Target, the HTH-type transcriptional regulator NsrR from Pseudomonadota: MRLTLHTDYAFRILMHLTANNESLSTIDQIAKIYNISKNHLVKVVNTLVKAGFVEAIRGKGGGLRLAFKPKEINLGAVVRATEPDFALVECFLPTNSCIISPTCGLKHIFNKAISNFLKELDSYNLHDLSLNKEKIAGIAKI

Starting nanobody, numbered sequentially along the chain: QVQLQESGGGLVQAGGSLRLSCAASGSIFDLAIMGWYRQAPGKQREFVAISTAANNGVAGSVKGRFTISRDNAKNTVYLQMNSLEPEDTAVYYCNVLQGRNSYWGQGTQVTVSA

Backbone model:
Amino acid sequence: MRLTLHTDYAFRILMHLTANNESLSTIDQIAKIYNISKNHLVKVVNTLVKAGFVEAIRGKGGGLRLAFKPKEINLGAVVRATEPDFALVECFLPTNSCIISPTCGLKHIFNKAISNFLKELDSYNLHDLSLNKEKIAGIAKI
Amino acid sequence: QVQLQESGGGLVQAGGSLRLSCAASGSIFDLAIMGWYRQAPGKQREFVAISTAANNGVAGSVKGRFTISRDNAKNTVYLQMNSLEPEDTAVYYCNVLQGRNSYWGQGTQVTVSA
Repeated sequence: MRLTLHTDYAFRILMHLTANNESLSTIDQIAKIYNISKNHLVKVVNTLVKAGFVEAIRGKGGGLRLAFKPKEINLGAVVRATEPDFALVECFLPTNSCIISPTCGLKHIFNKAISNFLKELDSYNLHDLSLNKEKIAGIAKI
Repeated sequence: QVQLQESGGGLVQAGGSLRLSCAASGSIFDLAIMGWYRQAPGKQREFVAISTAANNGVAGSVKGRFTISRDNAKNTVYLQMNSLEPEDTAVYYCNVLQGRNSYWGQGTQVTVSA
């Protein structure tokens, strides 16, 4: 199981804005620092703005900043906003064609696993990531 | 499909208390994230409180004064507001995040007079 690249980039943007909270950051700056295509970054930024986590300031000297303080940005909320679905098996999808759909026990177990995954993320906020910045410097190092 | 109705706003003197309620129609999962936000005229919307499956939290500016709670059987989230100050004057919005969908109420006015 792997979270999407969209979610990965969303966390990179949010962590960057947390570390640079005293100034606005441009899409060009973030794209260059993280070596991410501008096209991908624009899409992720749009998702974060629509979800209410990021504010885009238009005009000369504009850019991006967090819409709320890092302690106020829940990691579980970010993942819910940035992942298309949590369909671990075919029978979770709208196009379910699985002939073993009557095996409710397995579907229930996977639903519980997803619930526990989200519950774990729900206990953390973006400020918790900044407290561990030095421990993960290779990931967040620019 | 979820619809939210806030209630419990009004006019109160400084030092007073109010309890806001947000009733949700439709099915709400126990894993839904529920929260309160507020917006004063000419200001940006600001975070007030959040309730998740794991924990609850409030903004630092209201810590010790505001408490969030939820009743999953009634699909309702509450905001208990104590020791109200004039700077708490705003429209208070309920928010529910269930799956990818974010739902907002229309807001309830809270006015705190000096």

All structures and outcomes here were computed, and no affinity was measured.

## Mutant 1

I33V, A53T and L97H together had a strongly positive predicted effect, and this mutant became the baseline. In CDR2, Ala53 had rested against the target's Lys119, whereas Thr53 hydrogen-bonded to target Asp122 through both backbone and hydroxyl. Val33 in CDR1 kept the isoleucine's contacts with target Ala77 and Arg80. His97 in CDR3 stayed on Arg80 but exchanged Ala77 for the target's Ala51 and Phe53. Elsewhere, binder Gly99 gained a main-chain hydrogen bond to Arg80, and binder Leu31 reached target Leu118. The added polar anchoring may have helped, though no single replacement could be credited.

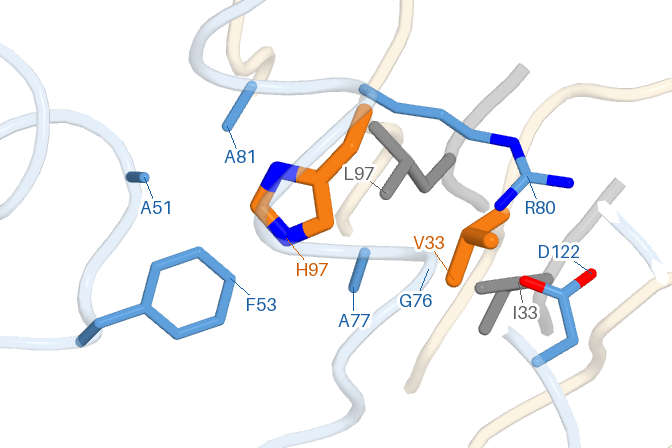
I33V and L97H, with old side chains in gray, new ones in orange, and target residues including Ala51, Phe53, Ala77 and Arg80 in blue. In every panel, a dashed line is a polar contact in that particular model; a bond that most other predictions lack is treated as absent in the text.

## Mutant 2

With A32W and N101Y, the nanobody was far less likely to bind, by the model, and the baseline stood. Binder Ala32 and Asn101 had only grazed the target around Arg80. Trp32 did no more, and Tyr101 found no lasting partner. The nanobody shifted, taking its Val33 off target Ala77 and its Ala54 off target Lys119, perhaps to accommodate the large rings.

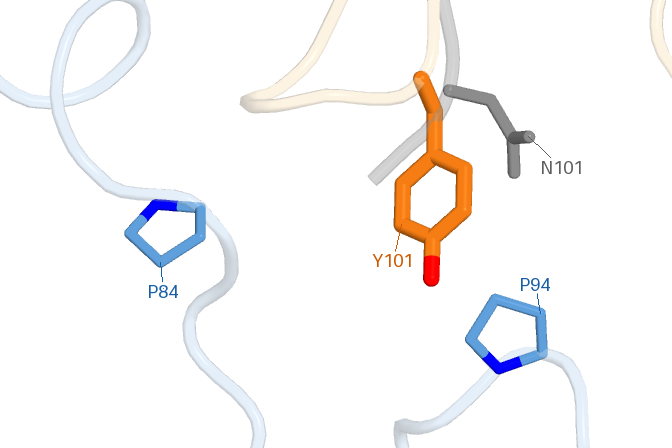
N101Y with target Pro84 and Pro94, the old binder superimposed on the new pose.

## Mutant 3

The predicted effect of T53R with N101I was strongly negative, so neither was kept. The mutant could not be placed reliably on the target, leaving its contacts unknown. Arginine removed the hydroxyl that binder Thr53 had offered to target Asp122, and may have brought a positive charge too close to target Lys119.

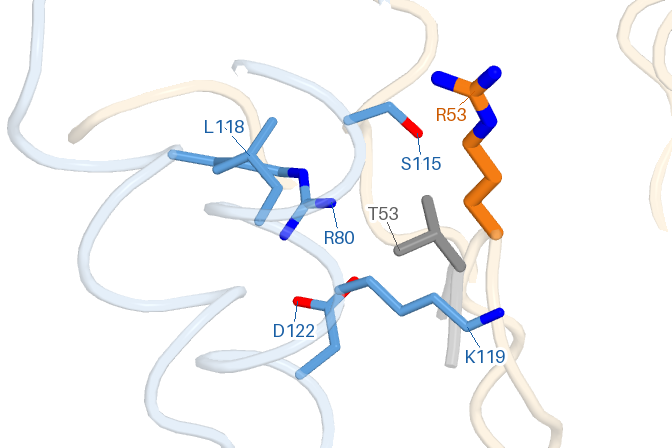
T53R overlaid on the earlier pose, with target Ser115, Lys119 and Asp122.

## Mutant 4

A54L, G99R and R100K made binding much less likely, by the model, and were dropped. Binder Arg100 had lain against the target's His6, Thr82 and Pro84 and hydrogen-bonded to the Thr82 backbone. Lys100 kept the main-chain bonds to target Arg80 and Glu83 but lost His6 and Thr82, suggesting that charge alone could not stand in for the broad guanidinium group. Binder Arg99 merely preserved the glycine's backbone bond, while Leu54 traded target Lys119 for Ser123.

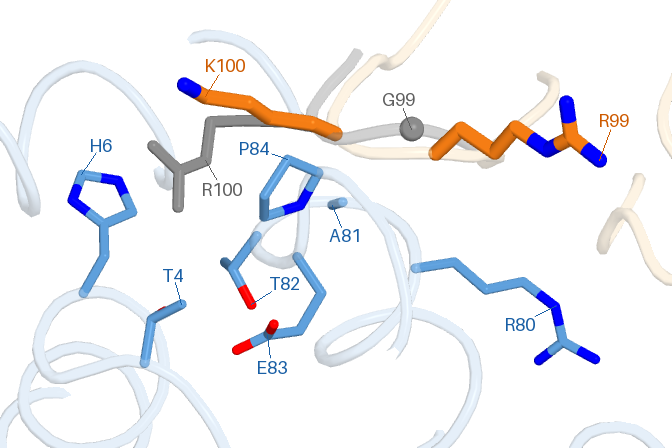
R100K and G99R with target His6, Arg80, Thr82, Glu83 and Pro84.

## Mutant 5

Combining V33L, I50V and G99D had a large negative predicted effect, leaving the baseline unchanged. Shortening binder Ile50 to valine cost its contact with target Asn74. Leu33 still sat on target Ala77 and Arg80, and Asp99 kept the backbone bond to Arg80 without adding a salt bridge. The lost packing was a plausible cause, as was an unpaired charge at the interface.

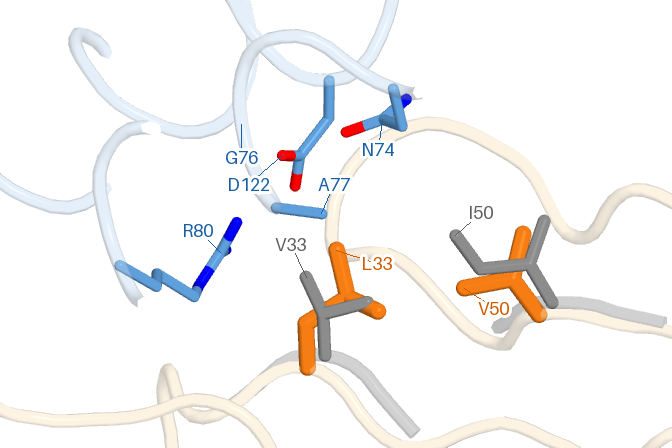
V33L and I50V with target Asn74, Ala77 and Arg80.

## Mutant 6

The mutant carrying L31R, T52I and R100K was far less likely to bind, by the model, and was set aside. No dependable arrangement of the complex emerged. In the baseline, binder Leu31 had nestled against target Ser115 and Leu118, and binder Thr52 against target Asp122. A charge beside the leucine and a nonpolar branch beside the aspartate may both have been mismatches, compounded by the loss of the binder's Arg100.

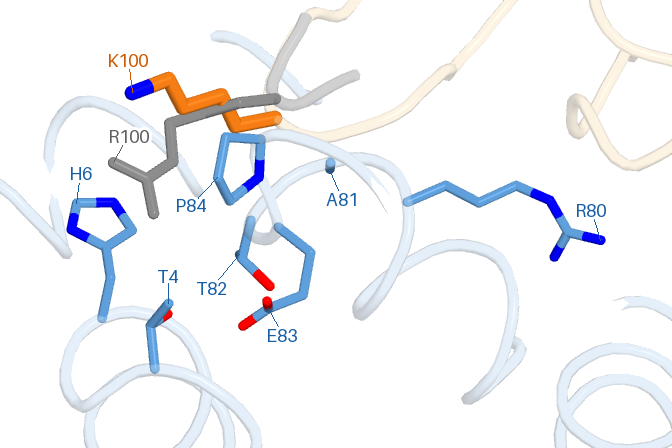
R100K overlaid on the earlier pose, with target His6, Thr82 and Pro84.

## Mutant 7

For T52N and R100L, the predicted effect was strongly negative, and the baseline stayed. The binding mode was too uncertain to read. Leucine could not supply the side-chain hydrogen bond that binder Arg100 had made to the backbone of target Thr82. That was a possible cause, but it could not be separated from the change to binder Thr52 beside target Asp122.

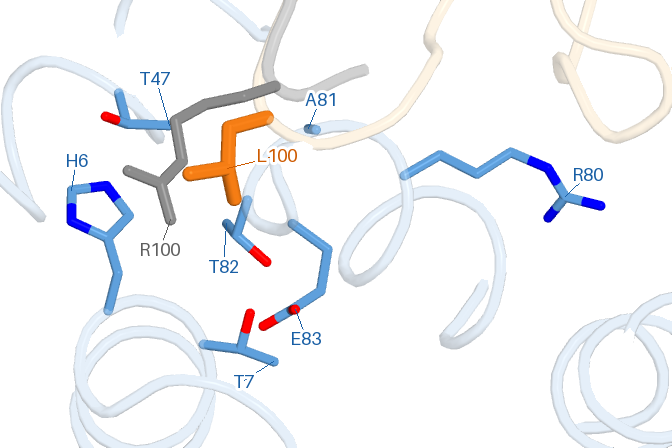
R100L overlaid on the earlier pose, with target His6, Arg80, Thr82 and Glu83.

## Mutant 8

V33I, N101R and S102D left the nanobody much less likely to bind, by the model, and none was retained. No trustworthy pose was found, so contacts did not explain the result. Ile33 restored the starting residue where valine had met target Ala77 and Arg80. Asp102 introduced a charge where serine had touched target Ala51, whose methyl group could offer it no compensation.

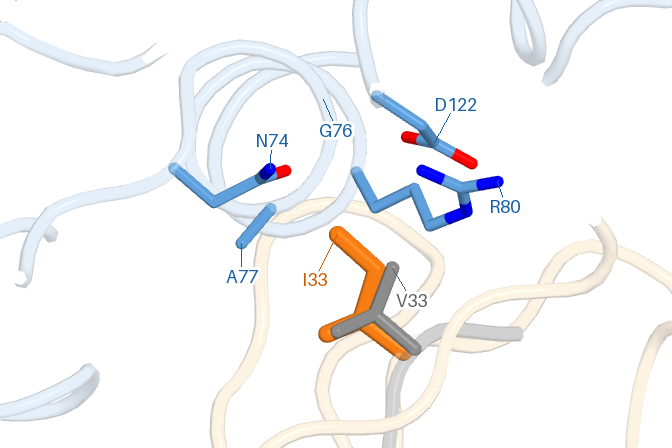
V33I overlaid on the earlier pose, with target Gly76, Ala77 and Arg80.

## Mutant 9

H97L and G99N had a positive predicted effect, and both entered the baseline. Binder Leu97 kept the histidine's contacts with target Ala51 and Phe53, left Arg80, and picked up Ala77 and Ala81. This nonpolar patch seemed well suited to an aliphatic side chain, and the reversion showed that histidine was not needed to outperform the start. Binder Asn99 retained the main-chain bond to target Arg80 and reached Pro84, which glycine had not. Binder Arg100 also gained contact with Ala81.

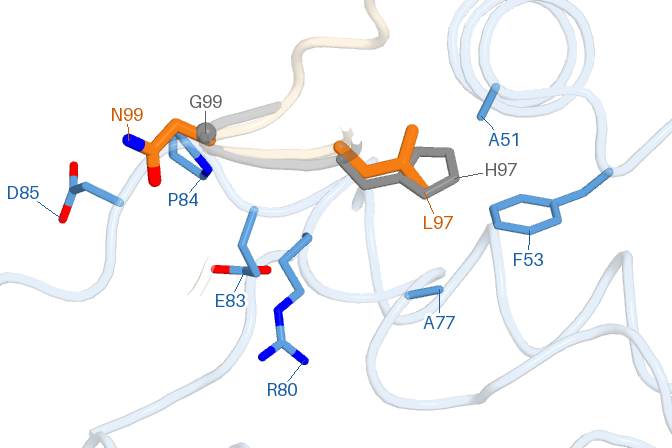
H97L and G99N with target Ala51, Phe53, Ala77, Arg80 and Pro84.

## Mutant 10

Against the new baseline, A54M, L97F and N101S had a strongly negative predicted effect and were discarded. The nanobody's position on the target was unresolved. Its Leu97 had fitted among the target's Phe53 and nearby alanines, and its Ala54 against target Lys119 and Asp122. Larger side chains may have crowded either site.

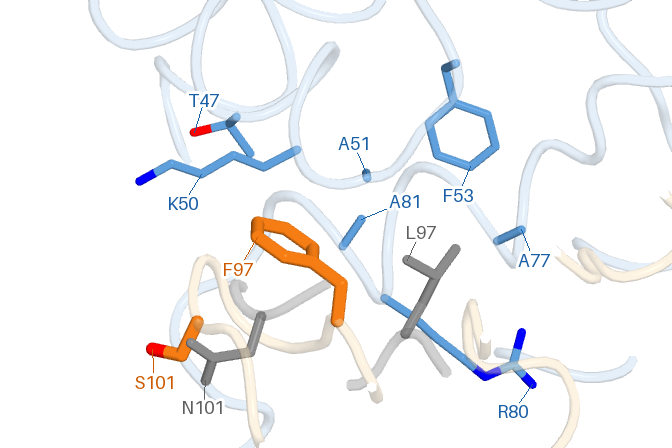
L97F and N101S with target Ala51, Phe53, Ala77 and Ala81.

## Mutant 11

After N99S and S102K, binding was far less likely, by the model, and the baseline held. Binder Ser99 only brushed the target, losing the asparagine's backbone bond to Arg80 and its packing against Pro84. Lys102 gained a hydrogen bond to the backbone of target Ala51, but binder Leu97 slipped from Ala51 toward Arg80, and binder Arg100 lost target His6 and Ala81. The new bond apparently could not offset poorer seating of CDR3.

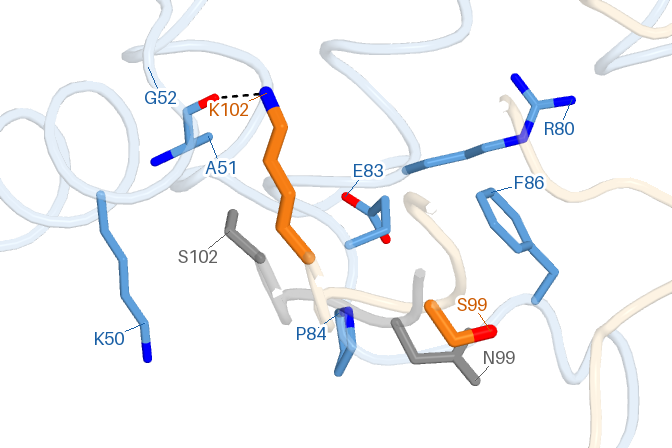
N99S and S102K with target Ala51, Arg80 and Pro84.

## Mutant 12

L31R, V33Y and L97F produced a large negative predicted effect and were not carried forward. The modelled complex was too doubtful to assign contacts. Binder Val33 and Leu97 had both leaned on target Ala77, so aromatic rings at both positions may have competed for space. Binder Arg31 again put a charge where leucine had met target Leu118.

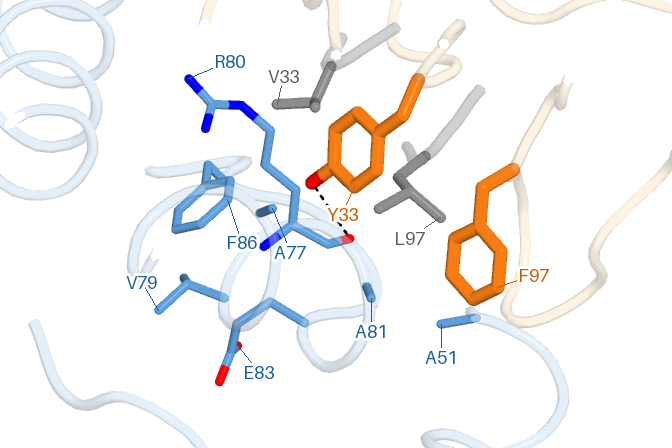
L97F and V33Y with target Ala51, Ala77, Arg80 and Ala81.

## Mutant 13

By the model, V33I, A54S and L97Y made the nanobody much less likely to bind, so the baseline was retained. The contacts did not readily explain this. Binder Ser54 and Tyr97 gained hydrogen bonds to the target backbone at Lys119 and Ala51, respectively, and binder Ile33 added target Gly76. However, binder positions 97 and 100 both lost target Ala81, so close nonpolar fit may have mattered more than extra polar bonds.

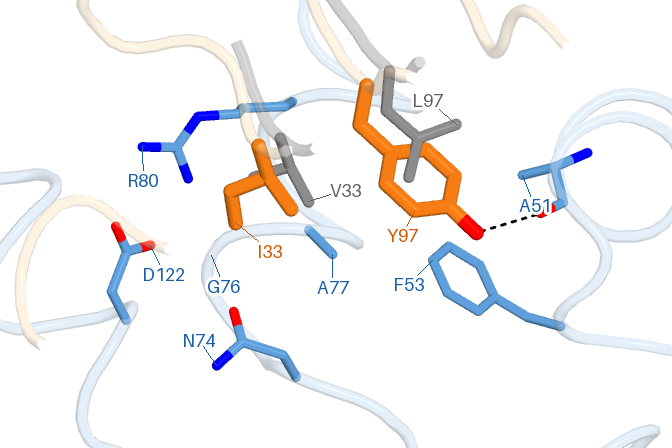
L97Y and V33I with target Ala51, Phe53, Gly76 and Ala77.

## Mutant 14

The predicted effect of V33Y, T52K and R100Q was strongly negative, and all were dropped. Binder Tyr33 touched the same residues as valine. Lys52 gained a hydrogen bond to the backbone of target Asp122, but binder Ile50 and Ala54 came away from target Asn74 and Asp122. Binder Gln100 preserved the bonds to the target's Arg80, Thr82 and Glu83, yet lost Thr4, His6 and Ala81, possibly because it lacked arginine's reach.

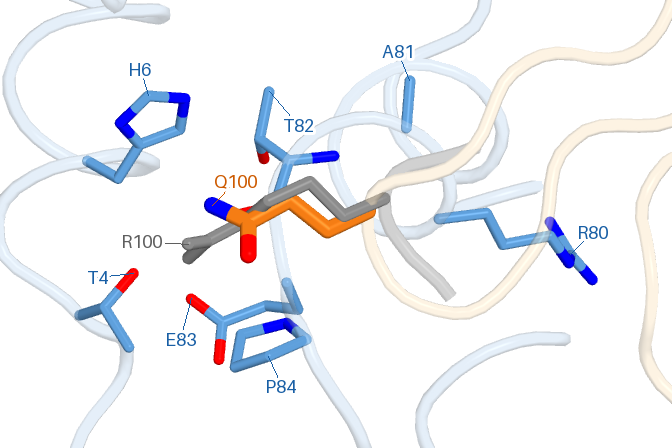
R100Q with target Thr4, His6, Thr82 and Glu83.

## Mutant 15

With L31I and Q98N, the model made binding far less likely, and the baseline remained. Binder Leu31 had contacted target Ser115 and Leu118 and bonded through its backbone to Arg80, whereas Ile31 held no stable contact. Neither did binder Asn98, although glutamine there had only skimmed Arg80. The nanobody moved, separating its framework Phe47 from target Phe68. Isoleucine's branching near the backbone may have fitted poorly.

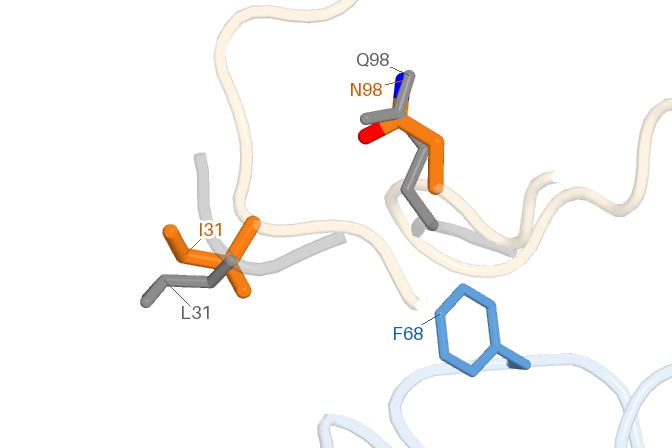
L31I and Q98N with target Phe68, the old binder superimposed on the new pose.

## Mutant 16

L31Y and T53E made the nanobody more likely to bind, by the model, and joined the baseline. Binder Tyr31 kept the backbone bond to target Arg80 and the contact with Leu118, and exchanged Ser115 for Phe86, a natural partner for an aromatic ring. Binder Glu53 gave up the threonine's side-chain bond to target Asp122 but kept the backbone one. It also hydrogen-bonded to target Ser115 and lay along Lys119, where opposite charges may have helped. Binder Ala54 gained a backbone bond to Asp122.

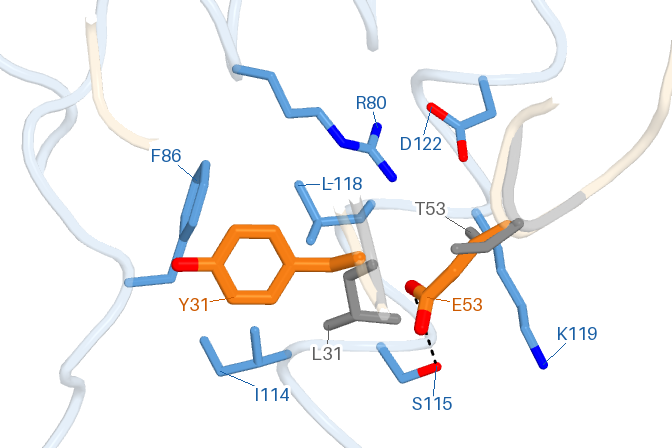
T53E and L31Y with target Phe86, Ser115, Leu118, Lys119 and Asp122.

## Final design

Mutant 16 was the best overall, differing from the start by L31Y, I33V, A53E and G99N. It had a confidently predicted interface and was far more likely to bind than the starting nanobody, by the model.

Final sequence: QVQLQESGGGLVQAGGSLRLSCAASGSIFDYAVMGWYRQAPGKQREFVAISTEANNGVAGSVKGRFTISRDNAKNTVYLQMNSLEPEDTAVYYCNVLQNRNSYWGQGTQVTVSA

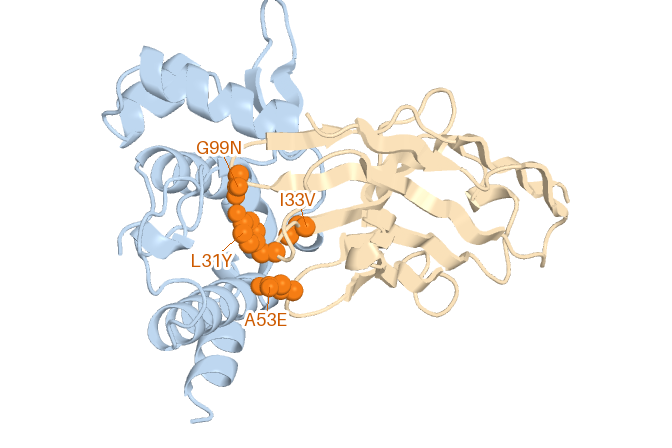
The final complex, with the target in pale blue, the binder in pale orange, and side chains differing from the start as orange spheres.

## What the predictions favored

Every mutant combined replacements, so preferences at individual positions remained inferences. The predictions favored a binder that held target Arg80 through backbone hydrogen bonds from positions 31, 99 and 100. In CDR3, they favored leucine at 97 for the target's nonpolar Ala51, Phe53, Ala77 and Ala81, asparagine at 99 against target Pro84, and arginine at 100 reaching target Thr4, His6 and Thr82.

In CDR1, they favored tyrosine at 31 beside target Phe86 and Leu118, and a compact valine at 33 over target Ala77. In CDR2, the preferred set was Ile50 on target Asn74, small Thr52 and Ala54 by target Asp122, and a hydrogen-bond acceptor at 53, glutamate in the best design. The framework aromatics Tyr37 and Phe47 covered target Phe68.

The predictions disfavored mutants that replaced binder Arg100, even with lysine, enlarged positions 33 or 54, or shortened Ile50. The same held for phenylalanine or tyrosine at 97, arginine at 31 or 53, and isoleucine at 31. New hydrogen bonds did not rescue mutants that loosened the packing of CDR3.